# Designing a nanobody against PqqD

The target is bacterial coenzyme PQQ synthesis protein D (PqqD): MPTSNQEVLSIVFRILEGLEYEVSPEGIVTILEKQEHKVQKFFRRLRFNIPKYKRISLDEYGSYIFLQIDGMKTVKDIGEKLEAKYGDKAQPLYERLLLFLNHIEVNCHYIEKINF

The starting nanobody, numbered sequentially and not by an antibody scheme, is: DVQLVESGGGLVQPGGSLRLSCAASGRTSSIYITGWFRQAPGKEREFVVAINDDGRTRDAVSLEGRFTISRDNAKNTVYLQINSLRPEDTAVYYCASQPRRYPRNPESPNGYDYWGQGTLVTVSS

Co-folded model of the target and the binder:
Amino acid sequence: MPTSNQEVLSIVFRILEGLEYEVSPEGIVTILEKQEHKVQKFFRRLRFNIPKYKRISLDEYGSYIFLQIDGMKTVKDIGEKLEAKYGDKAQPLYERLLLFLNHIEVNCHYIEKINF
Amino acid sequence: DVQLVESGGGLVQPGGSLRLSCAASGRTSSIYITGWFRQAPGKEREFVVAINDDGRTRDAVSLEGRFTISRDNAKNTVYLQINSLRPEDTAVYYCASQPRRYPRNPESPNGYDYWGQGTLVTVSS
């Protein structure tokens, strides 16, 4: 067990300052990732039609979690929101939540932990 | 849709305390985050403290815990308690709210849709 369930549930995340995203009227989050790789910049200089942004839409579950990340709610707070909204459909509640949060932190670099 | 009115500003002595109020009206059930900012002459608006819908708070580390936010839901009012006042705390203090769920860091003024007119706090030197 990592450090403890209590320590993990007390983690607070914030959305990285430079992250651009949109929210649809239905509440679906679409991340706008900049295409800043040097190969993409090279083709843009040659006037190839390469978009500056890649659009990545989160599903309903991921969008809801993302919208709860406010730099103040703990993982436990977010889990309580998920349980209220989805009930049994959110199970296994914290395993899925933490897997998603870890993915968007570590692999995507959309969010980061806040030190208190 | 949401109107915010600050009050409680004035002239205070260094080392004193002051409580500011932010009364909300209109669609107050839509308020997600309430924050306090301040702006001294010639400076940019600075984050002070915020409170979210769950009652969690976040304050600016540079203010060393001298600023405390609280909420009275029955009065639709948020308070800012300022302790150990210093001359550099002289500023216009603004309350602001995020009535939408577009999460931004509470420290960013760009995340707030509604702003009060401000209340002046002057700390004598």

All structures and binding outcomes described here are computed predictions, and none comes from an experiment.

## Position 58 in CDR2

The first trial, p.Arg58Phe, is strongly disfavored by the calculation. The nanobody's Arg58 lies against the target's Met72 and Ile114 and hydrogen bonds to its Gly71 backbone, despite the nearby positive charge of target Arg14. Phenylalanine cannot supply that hydrogen bond, which may be part of the problem, but the variant cannot be placed reliably on the target, so its contacts are unknown. The starting design remains the parent sequence, the best so far and the basis for the next mutation.

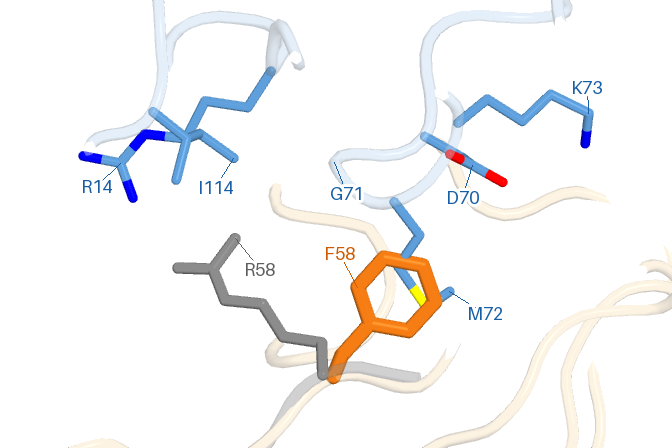
The p.Arg58Phe variant laid onto the parent's pose, with the old side chain in gray, the new one in orange and target residues, including Arg14, Gly71, Met72 and Ile114, in blue. Dashes in these pictures mark polar contacts in a single prediction; the discussion ignores those that don't recur across predictions.

## Along the CDR3 loop

With p.Tyr102Ser, predicted binding is about the same, and the mutation is not kept. The nanobody's Tyr102 rests against target Val23 and hydrogen bonds to its backbone, while the much shorter serine only grazes target Tyr21. The nanobody's Arg104 now settles against Tyr21, so either this compensates or the tyrosine contributes little to begin with.

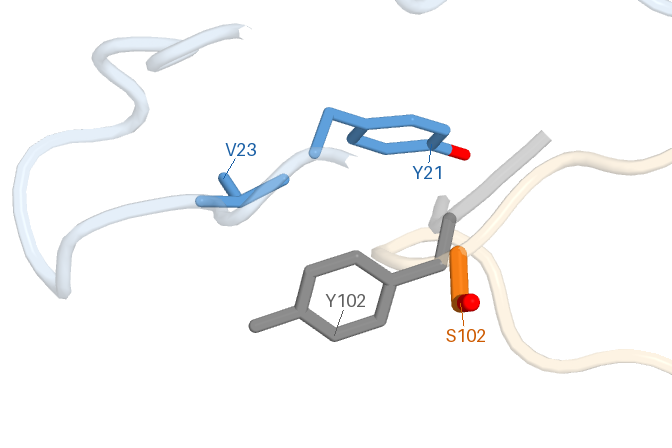
The p.Tyr102Ser mutation beside target Tyr21 and Val23.

The next trial, p.Arg104Gly, makes no appreciable difference, and the parent sequence stands. Arginine brushes the target's Leu19, Tyr21 and Asp70, and glycine is just as loosely associated with its Ile69, Asp70 and Gly71. Elsewhere in the nanobody, Pro103 gains contact with target Tyr21 and Phe66, Tyr32 hydrogen bonds to the backbone of target Gln68, and Tyr102 loses its packing with target Val23. These shifts may roughly cancel.

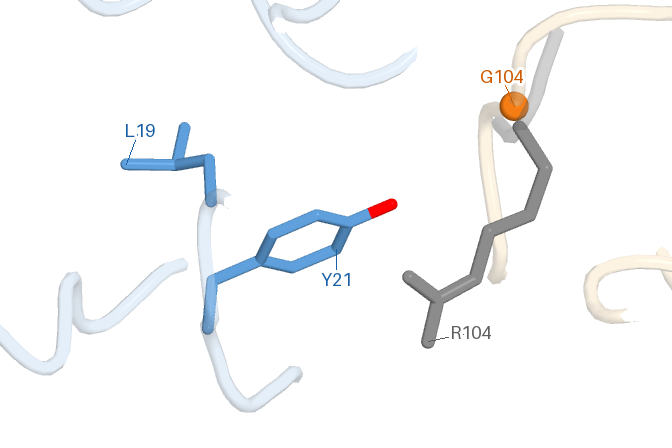
The p.Arg104Gly mutation with target Leu19 and Tyr21.

Predicted binding is stronger with p.Pro106Phe, which joins the parent sequence. Proline contacts target Met72, whereas the larger phenylalanine covers both Gly71 and Met72. An aromatic ring suits the exposed backbone of a glycine and the nonpolar side chain of a methionine, which plausibly explains the gain. Meanwhile, the nanobody's Arg58 trades target Ile114 for Phe116, and its Asn105 gives up contact with target Arg14 and a hydrogen bond to the backbone of target Ile15.

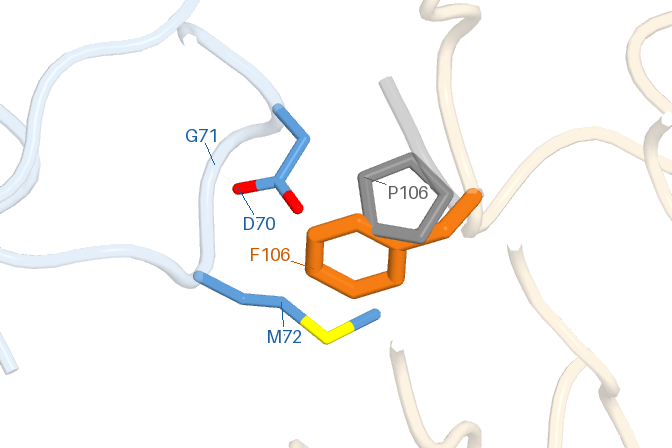
The p.Pro106Phe mutation next to target Asp70, Gly71 and Met72.

## Position 32 in CDR1

The calculation favors p.Tyr32Phe, and it too is carried forward. The nanobody's Tyr32 leans on target Asp70 and hydrogen bonds to both Asp70 and Lys73. Without the hydroxyl those bonds disappear, but the ring stays against Asp70 and also meets target Gln68. A polar group must shed water to enter an interface, and these hydrogen bonds may not repay that cost.

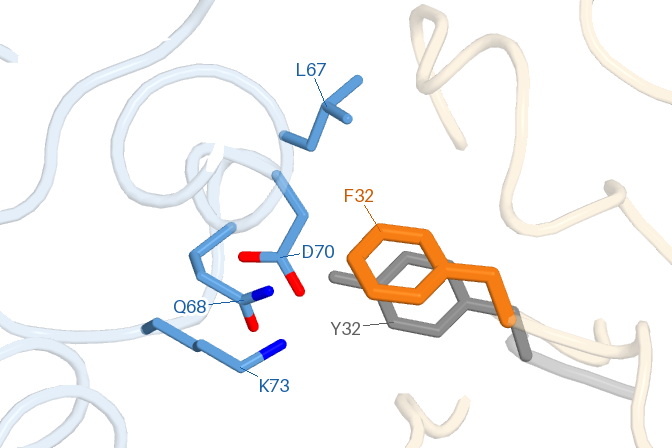
The p.Tyr32Phe mutation among target Leu67, Gln68, Asp70 and Lys73.

## Positions 58 and 105 in CDR2 and CDR3

Removing a side chain with p.Arg58Gly weakens predicted binding, so arginine stays. In the current parent sequence, Arg58 lies against the target's Met72 and Phe116. Glycine retains only a faint contact with Met72 and cannot reach Phe116. This suggests that the long arginine side chain is useful as a packing surface, apart from any role of its charge.

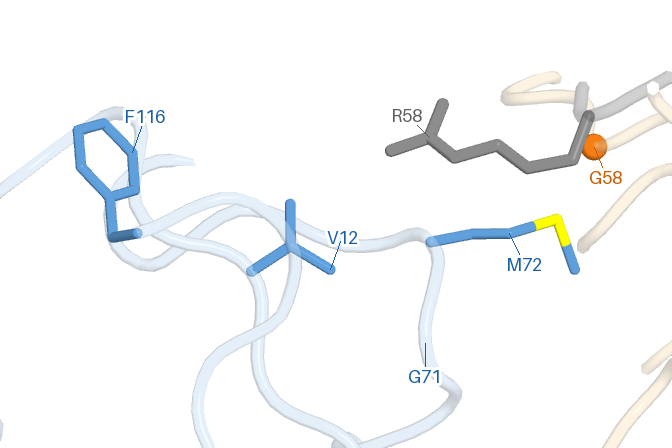
The p.Arg58Gly mutation with target Val12, Gly71, Met72 and Phe116.

The p.Asn105His trial comes out about level with the parent sequence and is not adopted. Asparagine at this point hardly reaches target Glu17. Histidine fits against the target's Arg14 and Glu17, with hydrogen bonds to Glu17 and to the backbone of target Ile15. The interface looks richer, and the contacts alone do not explain why no benefit follows.

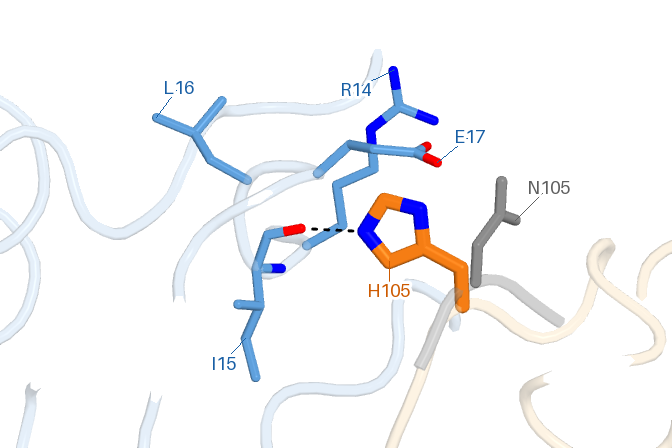
The p.Asn105His mutation alongside target Arg14, Ile15, Leu16 and Glu17.

Next, p.Arg58Met is disfavored by the calculation and is set aside. Methionine is long and flexible enough to preserve the contact with target Met72, but like glycine it misses target Phe116. Arginine's reach or its flat, charged tip may be what matters. Nonpolar bulk alone seems insufficient, which also fits the earlier phenylalanine result at this position.

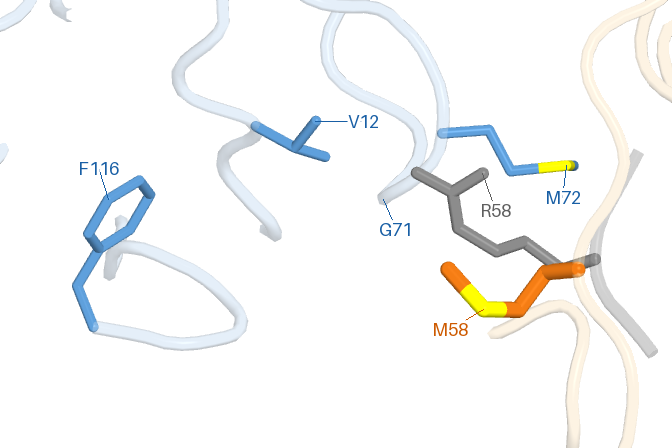
The p.Arg58Met mutation near target Val12, Gly71, Met72 and Phe116.

## Around the target's Leu67 and Asp70

In CDR1, p.Phe32Met gives stronger predicted binding and becomes part of the parent sequence. Phenylalanine touches the target's Gln68 and Asp70, and methionine keeps only the Asp70 contact. However, the nanobody's Ile33 now also meets Asp70, and its Arg56 rests against target Asp77. A flexible side chain may let these residues seat more closely than a rigid ring does. Across tyrosine, phenylalanine and methionine, fit appears to count for more than hydrogen bonding.

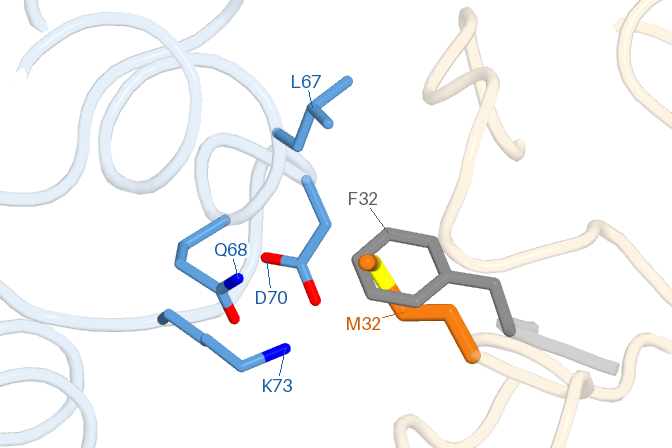
The p.Phe32Met mutation with target Leu67, Gln68, Asp70 and Lys73.

Predicted binding is far weaker after p.Pro103Asn in CDR3, so proline is retained. The nanobody's Pro103 nestles against the target's Ile15 and Leu67, while its backbone hydrogen bonds to target Tyr21. Asparagine keeps that bond and adds others to the backbone of target Leu67 and Ile69, but the nonpolar packing goes, as does the contact between nanobody Ile33 and target Asp70. The new bonds probably cannot replace a hydrophobic fit, and proline's stiffening of the loop may be missed too.

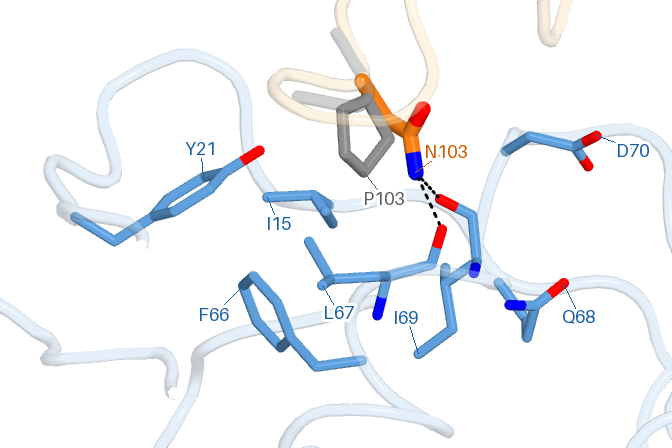
The p.Pro103Asn mutation amid target residues including Ile15, Tyr21, Leu67 and Ile69.

## CDR3 beside the target's Glu17 and Tyr21

Tried on the parent sequence that now carries Met32, p.Asn105His leaves predicted binding essentially unchanged and is not kept. As before, a marginal contact with target Glu17 gives way to packing against the target's Arg14 and Glu17, plus hydrogen bonds to its Glu17 and Ile15 backbone. The same result in both backgrounds suggests that these extra contacts bring little net gain.

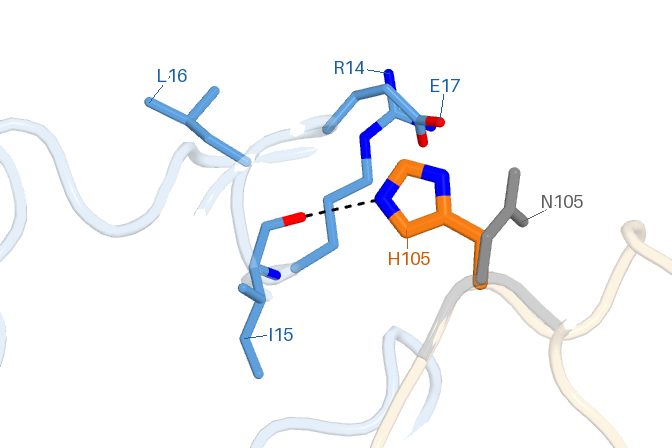
The p.Asn105His mutation facing the target stretch from Arg14 to Glu17.

The calculation is indifferent to p.Tyr102Arg, and tyrosine stays. In this parent sequence Tyr102 only skims target Tyr21, and arginine does no more. Since a small polar residue and a long charged one have each substituted without much effect, position 102 probably bears little of the interface.

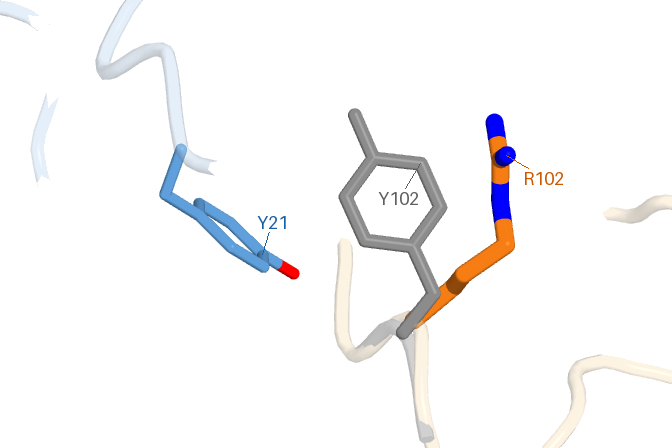
The p.Tyr102Arg mutation beside target Tyr21.

## The target loop from Asp70 to Lys73

With p.Phe106Thr, predicted binding falls sharply, and the parent sequence is unchanged. Threonine hydrogen bonds to the backbone of target Asp70 but gives up the ring's contacts with target Gly71 and Met72. The nanobody's Arg58 also loses target Phe116 and sits near the like charge of target Arg14. A small polar side chain appears to be a poor exchange for broad coverage of this loop.

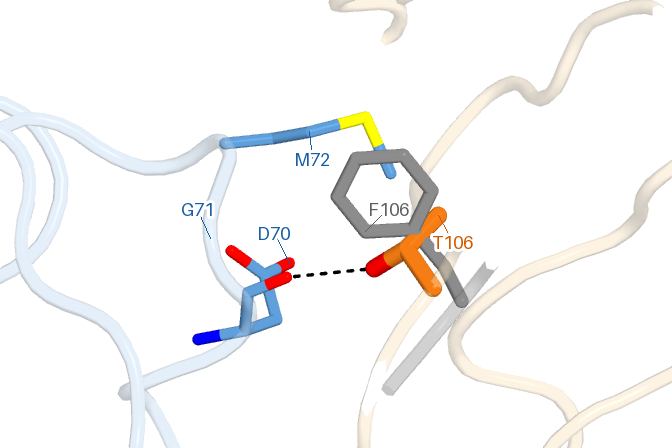
The p.Phe106Thr mutation with target Asp70, Gly71 and Met72.

At the same position, p.Phe106Leu is heavily disfavored by the calculation, so phenylalanine remains. Leucine still contacts the target's Gly71 and Met72, yet nanobody Ile33 loses target Asp70 and nanobody Arg58 loses target Phe116. Being hydrophobic is apparently not enough. The Arg58 contact with Phe116 arrives with phenylalanine and disappears with both replacements, hinting that the ring's size and flat shape help to position the wider interface.

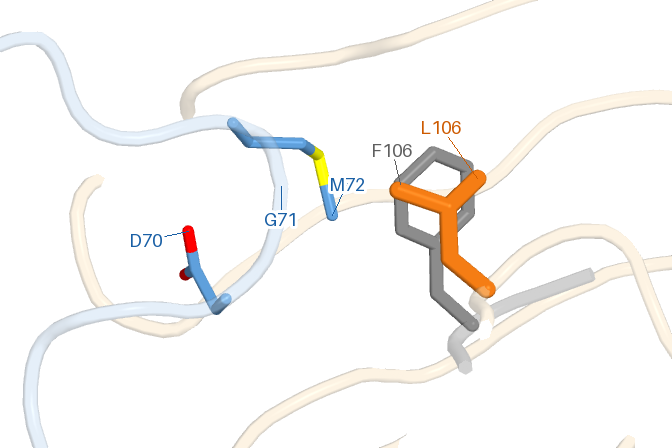
The p.Phe106Leu mutation against target Asp70, Gly71 and Met72.

In CDR2, p.Asn52Asp makes predicted binding much weaker and is discarded. The nanobody's Asn52 hydrogen bonds to target Asp70 and touches target Met72. Aspartate has nearly the same shape and contacts both, but it replaces a hydrogen bond donor with a negative charge beside Asp70. That repulsion likely outweighs its new salt bridge to target Lys73. Nearby, nanobody Asp54 gains contact with Lys73, while nanobody Arg56 loses its packing against target Asp77.

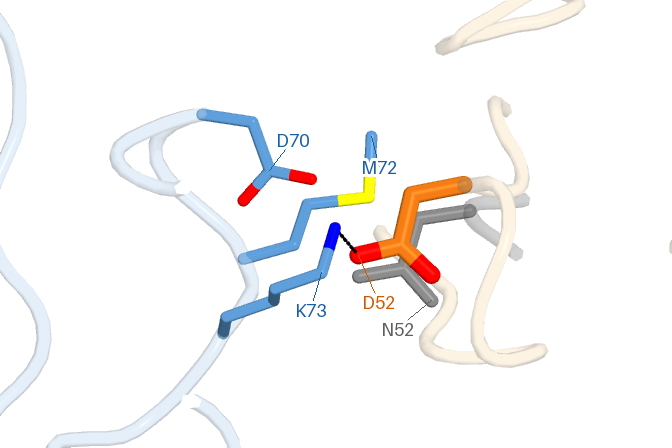
The p.Asn52Asp mutation next to target Asp70, Met72 and Lys73.

The opposite charge, p.Asn52Arg, is also strongly disfavored by the calculation, and asparagine is kept. The modelled complex is too uncertain to show what replaces the contacts with target Asp70 and Met72. A positive charge might seem a natural partner for Asp70, but arginine may simply be too large. Together, the two substitutions suggest a site suited to a compact, neutral hydrogen bond donor.

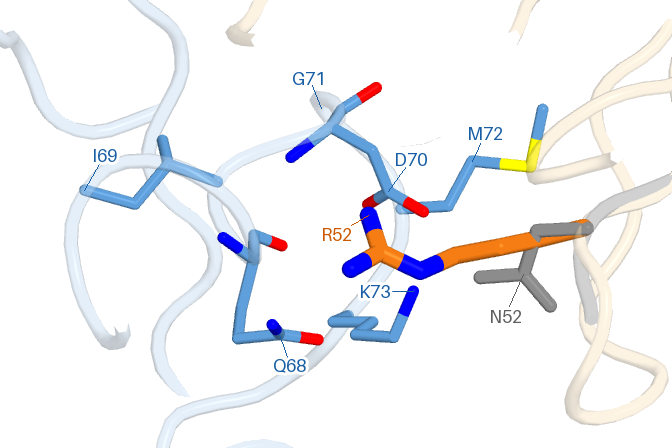
The p.Asn52Arg variant laid onto the parent's pose, with the target stretch from Gln68 to Lys73.

## The whole interface

The best design overall carries p.Tyr32Met/p.Pro106Phe, with position 32 reached by way of phenylalanine. Its predicted binding is far stronger than that of the starting nanobody, and its interface is modelled with confidence.

Its sequence is: DVQLVESGGGLVQPGGSLRLSCAASGRTSSIMITGWFRQAPGKEREFVVAINDDGRTRDAVSLEGRFTISRDNAKNTVYLQINSLRPEDTAVYYCASQPRRYPRNFESPNGYDYWGQGTLVTVSS

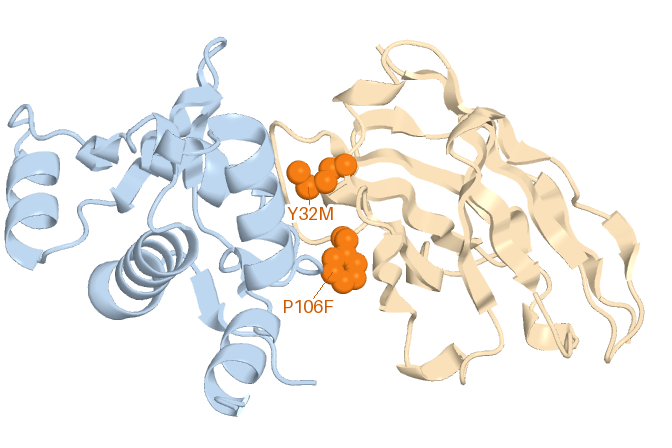
The final complex, with PqqD in pale blue, the nanobody in pale orange and its changed side chains, Met32 and Phe106, as orange spheres.

The predictions favor a binder that fits closely around the target's Asp70, Gly71 and Met72. On the nanobody, that means an aromatic phenylalanine at 106 to cover Gly71 and Met72, a neutral asparagine at 52 to hydrogen bond to Asp70, and a flexible, nonpolar methionine at 32 beside that same aspartate. They also favor a long arginine at 58, spanning target Met72 and Phe116, and a proline at 103 against target Ile15 and Leu67.

In the final model, nanobody Ile33 adds packing against target Asp70 and Met72. The nanobody's Asp53 and Asp54 form salt bridges to target lysines, and its Arg56 pairs with target Asp77, though no trial tests these positions. Nanobody positions 102, 104 and 105 tolerate the substitutions tried without benefiting from them.

The calculations argue against aspartate or arginine at nanobody position 52, smaller side chains at 106, and exchanging Arg58 for glycine or a nonpolar residue. They also disfavor giving up nonpolar packing at 103 or 106 in return for extra hydrogen bonds.